The binder, a nanobody, covers a patch of the bacterial co-chaperonin GroES made up of the N-terminal strand, several other strands and the loops beside them. This surface mixes charged side chains with hydrophobic ones.

Target sequence: MRIRPMYDRVVVRRLPVETKTSGGIVIPDKSAGKSTRGEVLAVGPGKLLDDGTTATLAVKTGDQVLFGEYAGTEISLDGDKVLIIKEQDILAVVEEDVEQEKAA

Starting binder: QVQLQESGGGLVQPGGSLRLSCAASGLISRIDSWSWYRQAPGKERELVATTYSVGGLTQYADSVKGRFTISRDNAKNTVSLQMNSLKPEDTAVYYCNLLDLEPFSVGSYWGQGTQVTVSS

Predicted starting complex, target first:
């Protein structure tokens, strides 16, 4: 199944929730609820402005983003779960410097 | 569209090894990720491993860490799962999954599955 987000909506895949440090110490935080971090899979064409033009989104496919635990709407993509979220409900884009290449 | 075909399943003794392969054909734009899932009788389908095209990140279910290795060859549109130290609880149908990205859309595609049976 293929989907195309409308307007200022963004399709995001939640990344797994991390509950342990590398040393094996469990970090008991609030709930073991839904992840608040995800990867952008697709972006909408942009927000329709009052003058009839379209403002493109500030996020792009491939970005990692942060959002609230209950932001957006979860849908099924033929068995895969994805989140559809408005750009305004995205709290931040995770920025990382260029890393050394890893073997494919 | 995109079609996935798994291979490499079969019957193996506990402690043995198998290598699953999955090949994608059809119109592929940009592979975001490959995943292996499995489903045992009477259970829900569960994620086994994922490899992402960007950054080379891999993730594994806790039950298979250290025993299974996912690898991909995007030039050949293939993904593999090396399964070592197999246990009876690894018995399941294994499914290949691919996320394909276009500029303004995302597609999710599944293979038909390959049976893995681990028994003495």

Every structure and outcome here is computed, and none has been confirmed by experiment. Numbering runs sequentially along each chain, with no antibody scheme. Mutations are always in the binder, and each variant is made from the template, the best design so far.

## Variant 1

How does E102R + P103E + S105Y, in CDR3, compare with the starting design?

Prediction: It ranks worse. In the template, Glu102 forms a salt bridge with target Arg2, Ser105 hydrogen-bonds to the same arginine, and Pro103 only grazes the target. The variant cannot be placed reliably, but repulsion between the new Arg102 and target Arg2 is a plausible cost.

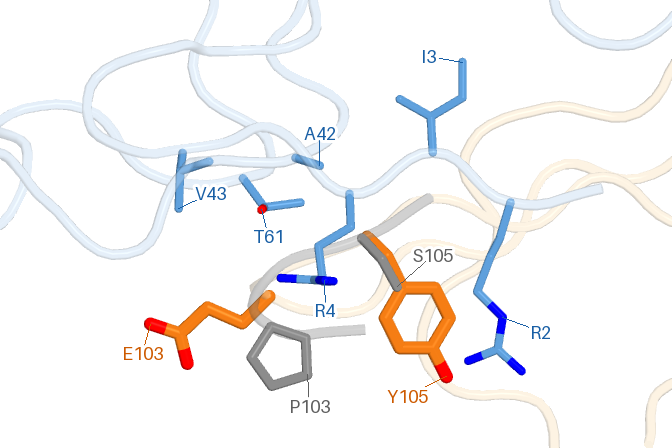
S105Y and P103E near target Arg2, Arg4, Val43 and Thr61, with old side chains in gray, new ones in orange and target residues in blue. Each close-up shows one of several predicted models, with close polar atoms joined by dashes; the text goes by what most predictions agree on, which may be fewer bonds.

## Variant 2

What follows from Q59L + L101D + F104Y, across CDR2 and CDR3?

Prediction: Binding is predicted to be far weaker, and no dependable pose emerges. Originally, Gln59 rests on target Pro16, Leu101 on target Leu41 and Thr61, and Phe104 on target Val43, Gly44 and Pro45. Aspartate probably suits the site of Leu101 poorly, since burying a charge against a hydrophobic side chain is costly.

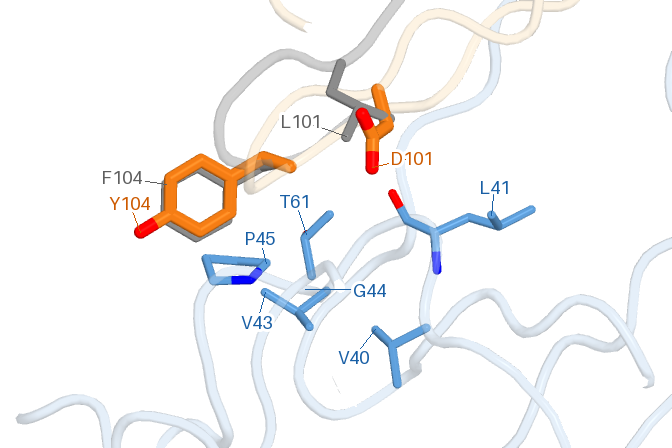
F104Y and L101D with target Leu41, Val43, Gly44, Pro45 and Thr61.

## Variant 3

How does the CDR3 combination P103R + F104Y + G107K fare?

Prediction: It ranks worse, with an uncertain binding geometry. Binder Gly107 lies just within reach of target Met1 and Arg2, so a lysine there may bring unwelcome bulk and positive charge. Its effect cannot be separated from those of the new arginine and tyrosine.

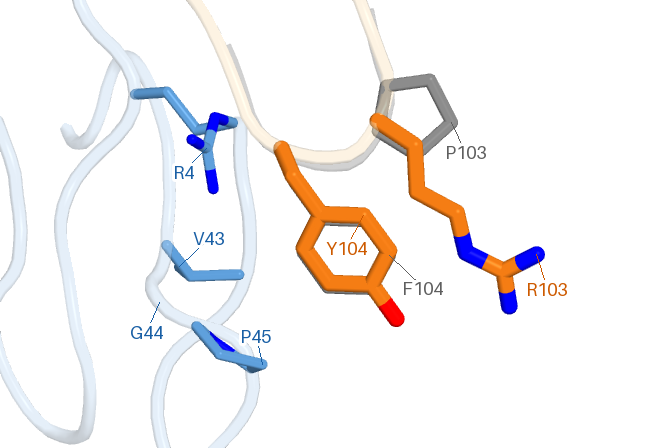
F104Y and P103R beside target Arg4, Val43, Gly44 and Pro45.

## Variant 4

What does V106I + G107S + Y109R do at the end of CDR3?

Prediction: The variant ranks far worse. Binder Val106 pairs its backbone with target Ile3 and settles among target Ile3, Val11, Leu41 and Ala42, while Gly107 and Tyr109 brush target Arg2. The new contacts are unresolved, but isoleucine might crowd the hydrophobic site, and Arg109 might repel target Arg2.

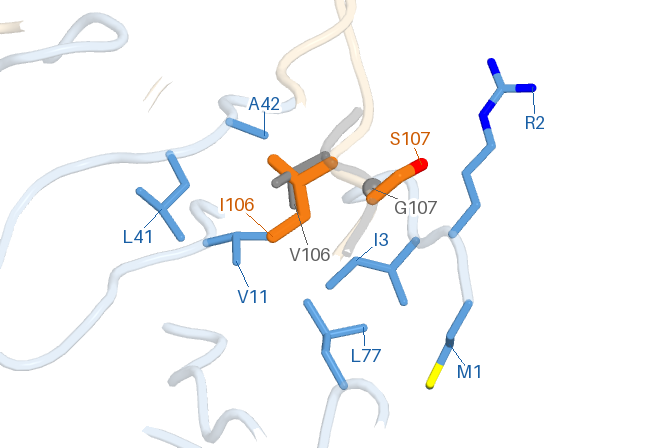
V106I and G107S among target Met1, Arg2, Ile3, Val11, Leu41 and Ala42.

## Variant 5

Where does Y52H + Q59K + Y109W rank?

Prediction: It ranks far worse than the template. In CDR2, Tyr52 lies against target Arg13 and Gln59 against target Pro16. Both are replaced, and CDR3 receives a larger ring at position 109. Without a trustworthy model of this complex, the contacts do not reveal which mutation matters.

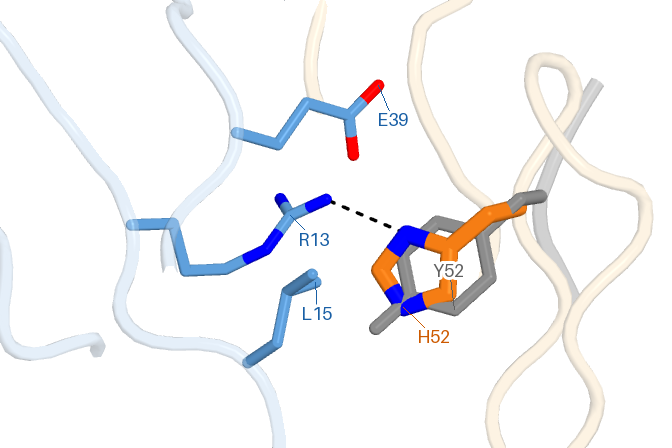
Y52H with target Arg13, Leu15 and Glu39.

## Variant 6

What is the effect of V54L + T58M + P103E?

Prediction: This variant is predicted to bind more tightly and becomes the template. Val54 and Thr58 in CDR2 have no lasting contacts, whereas the longer Leu54 and Met58 reach target Glu39 and Ala103, respectively. In CDR3, Glu103 gains a backbone hydrogen bond with target Thr61. Any of these could contribute, and P103E, shared with variant 1, is evidently acceptable in this company.

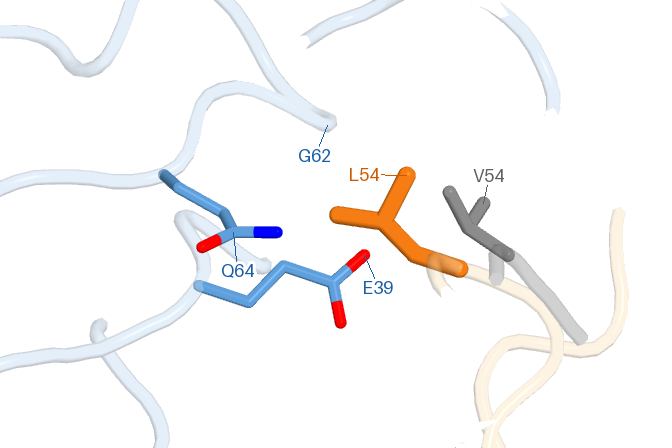
V54L near target Glu39, Gly62 and Gln64, with the old binder laid onto the new pose.

## Variant 7

How does CDR3 respond to D100E + E102A?

Prediction: The pair ranks worse. In the template, both acidic residues form salt bridges with target Arg2. Glu100 preserves its bridge, but Ala102 hardly reaches the arginine. The lost charge pairing may matter in this template, although neither mutation is tested alone.

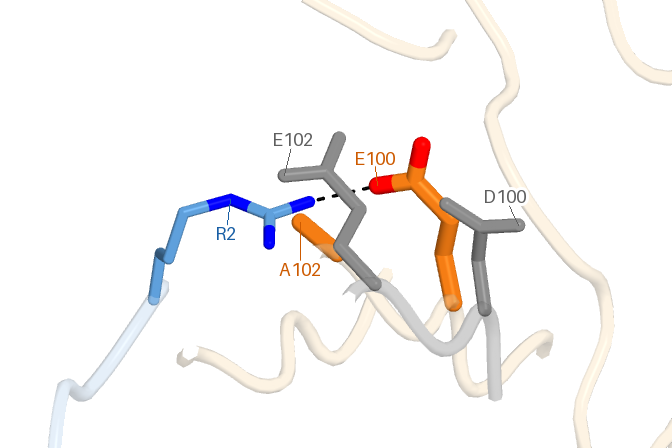
E102A and D100E beside target Arg2.

## Variant 8

What happens with D32Y + L54I + Y109N, one mutation in each CDR?

Prediction: Far weaker binding is expected, and the binder finds no convincing placement. Tyrosine cannot reproduce the salt bridge from Asp32 to target Arg13, which may matter while the binder sits this way. The mutations also replace Leu54, against target Glu39, and Tyr109, near target Arg2, so the cause stays open.

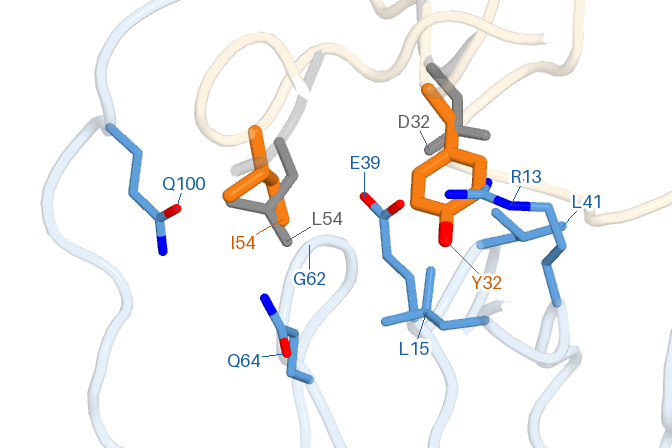
L54I and D32Y near target Arg13, Leu15, Glu39 and Gln64, with the variant laid onto the earlier design's pose.

## Variant 9

How does L54I + M58R, within CDR2, compare?

Prediction: It ranks about the same, and the template stays. Ile54 touches target Glu39 more lightly than leucine does, and Arg58 gives up methionine's contact with target Ala103. Neither contact appears essential, and L54I looks unlikely to explain variant 8 by itself.

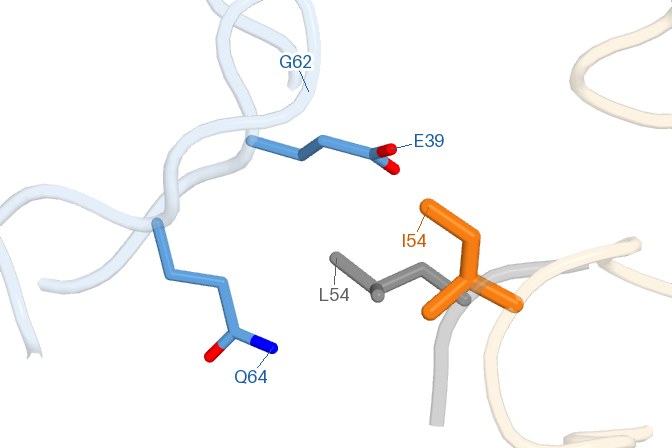
L54I with target Glu39, Gly62 and Gln64.

## Variant 10

What comes of Y52L + D100G + S105L?

Prediction: It ranks far worse. The template's Tyr52 lies on target Arg13 and Pro16, while Asp100 and Ser105 hold target Arg2 through a salt bridge and a hydrogen bond. The new pose is uncertain, but glycine and leucine lack polar side chains, so they probably leave that arginine short of partners.

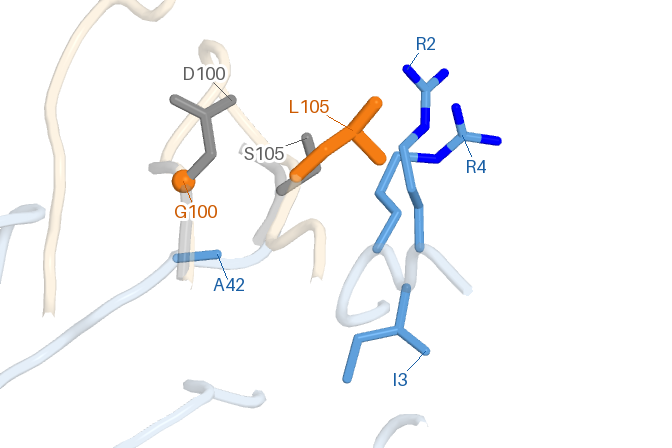
S105L and D100G near target Arg2, Ile3, Arg4 and Ala42.

## Variant 11

How does S33G + Y52S + N97K, spanning all three CDRs, fare?

Prediction: The ranking is essentially unchanged, so the mutations are not kept. Gly33 loses a faint contact with target Arg13, and the small Ser52 gives up tyrosine's packing on target Arg13 and Pro16. Lys97 replaces a hydrogen bond to target Asp80 with a salt bridge, which may offset those losses.

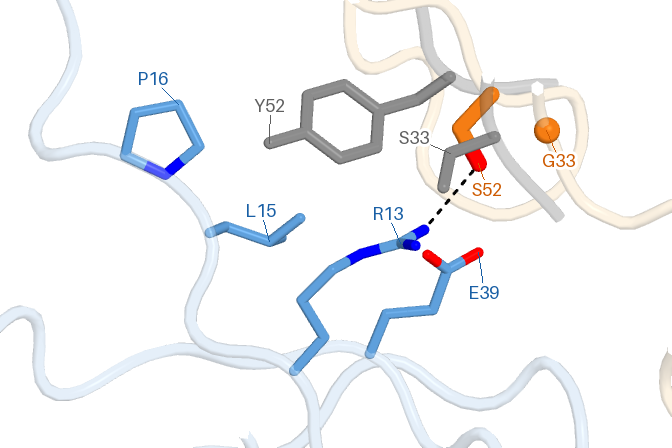
Y52S and S33G with target Arg13, Leu15, Pro16 and Glu39.

## Variant 12

What does D32R + L99M + D100L do?

Prediction: The variant is predicted to bind far more weakly, with no reliable geometry. It removes the acids that pair with target Arg13 and Arg2, and it puts a positive charge at binder position 32. Electrostatics is a likely explanation, though replacing Leu99, which skims target Leu41 and Leu77, could also contribute.

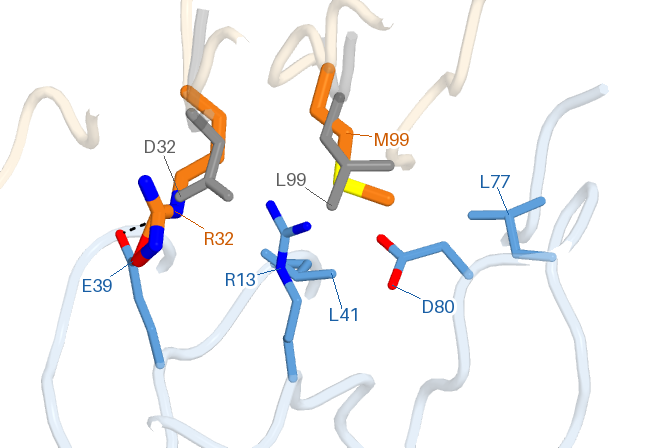
D32R and L99M among target Arg13, Glu39, Leu41, Leu77 and Asp80.

## Variant 13

Where does the CDR1 pair I31L + S33N rank?

Prediction: It ranks far better and is carried forward as the template. Leu31 rests against target Thr61, where Ile31 has no stable contact. Ser33 only grazes target Arg13, but the longer amide of Asn33 hydrogen-bonds to target Glu39.

Elsewhere in the binder, Ser53 gains a hydrogen bond to target Glu39, Leu57 meets target Leu15, and Glu102 adds a backbone hydrogen bond with target Thr61. Asp32 loses its bridge to target Arg13 but also escapes the like charge of target Glu39. The gain may reflect this wider resettling.

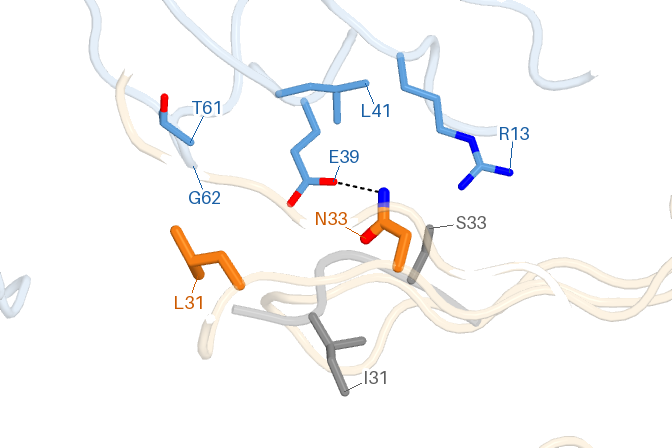
S33N and I31L with target Arg13, Glu39, Leu41 and Thr61.

## Variant 14

What follows from D100E + F104Y + S105Y in CDR3?

Prediction: Modelled binding is weaker. Tyr104 still covers target Val43, Gly44 and Pro45, and Tyr105 still lies against target Arg2 and Arg4. However, target Arg2 loses both the hydrogen bond from Ser105 and the salt bridge from position 100, suggesting that packing does not substitute for polar partners here.

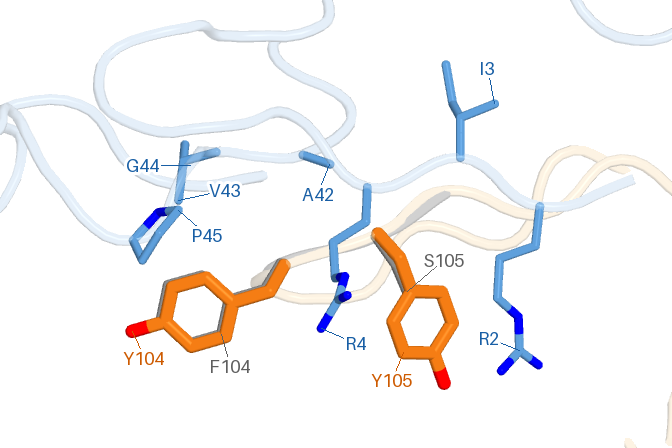
F104Y and S105Y near target Arg2, Arg4, Val43, Gly44 and Pro45.

## Variant 15

How does L57Q + D100S + G107N compare with the template?

Prediction: It ranks far worse. Polar Gln57 makes only glancing contact with target Leu15, and Ser100 loses the bridge to target Arg2, against which Asn107 now lies. Binder Asn97 and Leu99 also lose contacts with target Asp80, and Val106 no longer packs against target Ile3. These scattered losses suggest that CDR3 is less well seated.

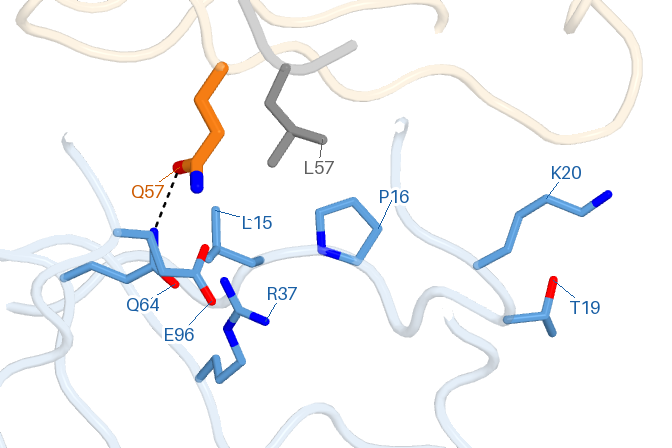
L57Q with target Leu15, Pro16, Arg37 and Gln64.

## Variant 16

What is the effect of I28T + L57I + D100E?

Prediction: Tighter binding is predicted, making this the new template. In CDR2, Ile57 keeps leucine's contact with target Leu15 and adds target Pro16, while Tyr52 gains a hydrogen bond to the backbone of target Arg14. Glu100 retains the bridge to target Arg2, and position 28 has no steady contact before or after. A closer CDR2 fit is plausible, though no mutation is isolated.

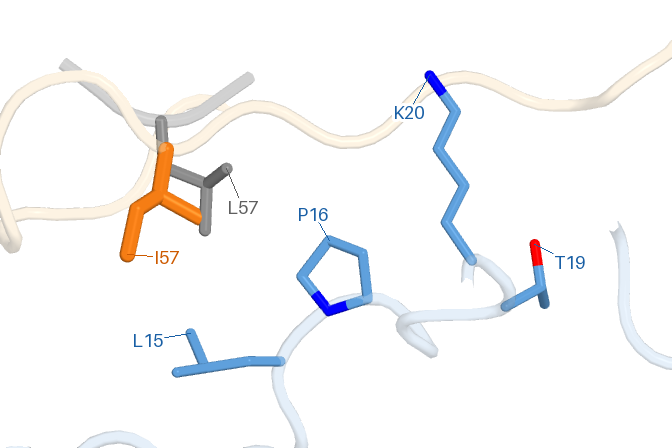
L57I beside target Leu15, Pro16, Thr19 and Lys20.

## Variant 17

What happens with R30D + G55R, in CDR1 and CDR2?

Prediction: The variant ranks about level with the template, which is retained. Neither arginine nor aspartate at position 30 engages the target, and Arg55 just brushes target Glu99. These charges probably lie too far toward the edge of the interface to matter.

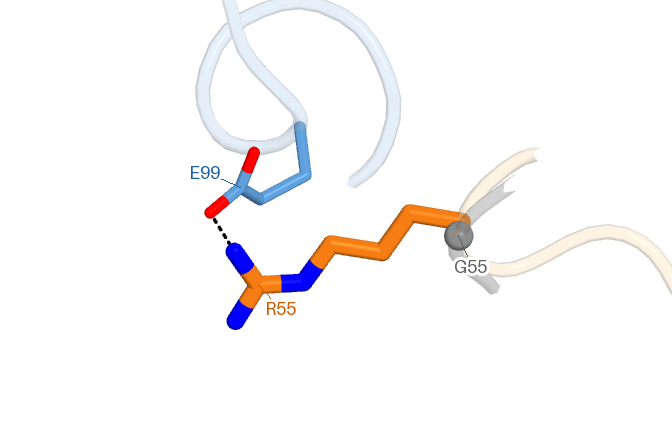
G55R with target Glu99.

## Variant 18

How does D32H + W34M + E102A fare?

Prediction: Computed binding is about the same, and the template stands. Positions 32 and 34 in CDR1 have no stable contacts in either design. Ala102 loses the bridge to target Arg2 but keeps the backbone hydrogen bond with target Thr61, perhaps explaining the contrast with variant 7. Target Arg13 loses a hydrogen bond from binder Ser35 and gains packing from binder Thr50.

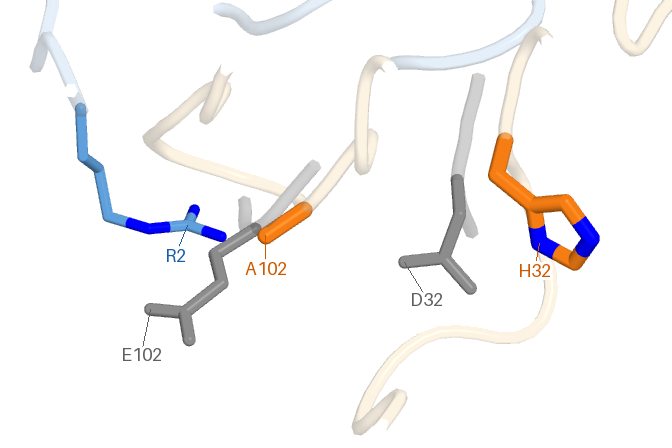
E102A and D32H with target Arg2.

## The best design

Variant 16 is the best overall and ranks far better than the start, with a confidently predicted interface. It carries I28T + I31L + S33N + V54L + L57I + T58M + D100E + P103E.

Final binder: QVQLQESGGGLVQPGGSLRLSCAASGLTSRLDNWSWYRQAPGKERELVATTYSLGGIMQYADSVKGRFTISRDNAKNTVSLQMNSLKPEDTAVYYCNLLELEEFSVGSYWGQGTQVTVSS

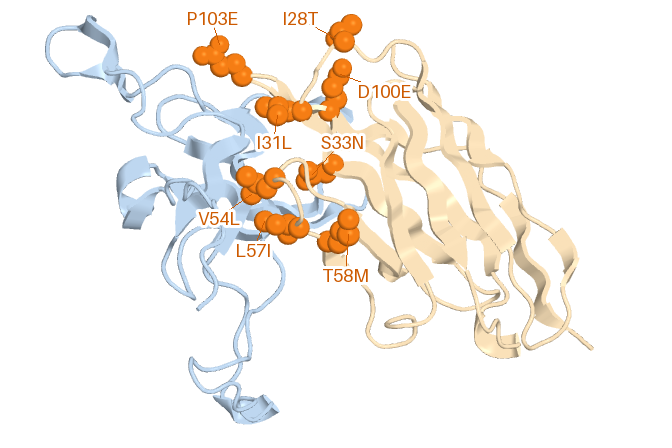
The whole final complex, with the target in pale blue, the binder in pale orange and side chains that differ from the start as orange spheres.

## What this target wants

The predictions favor a CDR3 that pairs its backbone with the target's N-terminal strand, through binder Val106 and Ser108. Hydrophobic Leu101, Phe104 and Val106 cover the patch around target Ile3, Leu41 and Val43. Target Arg2 is best served by an acid at binder position 100 and a small hydrogen-bonding side chain at 105, while the acid at 102 appears dispensable in the final setting. Polar Tyr37, Asn97 and Ser108 of the binder meet target Asp80.

In CDR1 and CDR2, the favored design combines Leu31 against target Thr61 with hydrogen-bond donors at 33 and 53 for target Glu39. Tyr52 and aliphatic side chains at 54 and 57 cover the area around target Leu15.

The predictions disfavor combinations that strip polar partners from target Arg2, bring positive charge near it, put a charge at binder position 101 or enlarge binder Val106 and Gly107. Since every variant carries several mutations, these preferences for single positions remain inferences.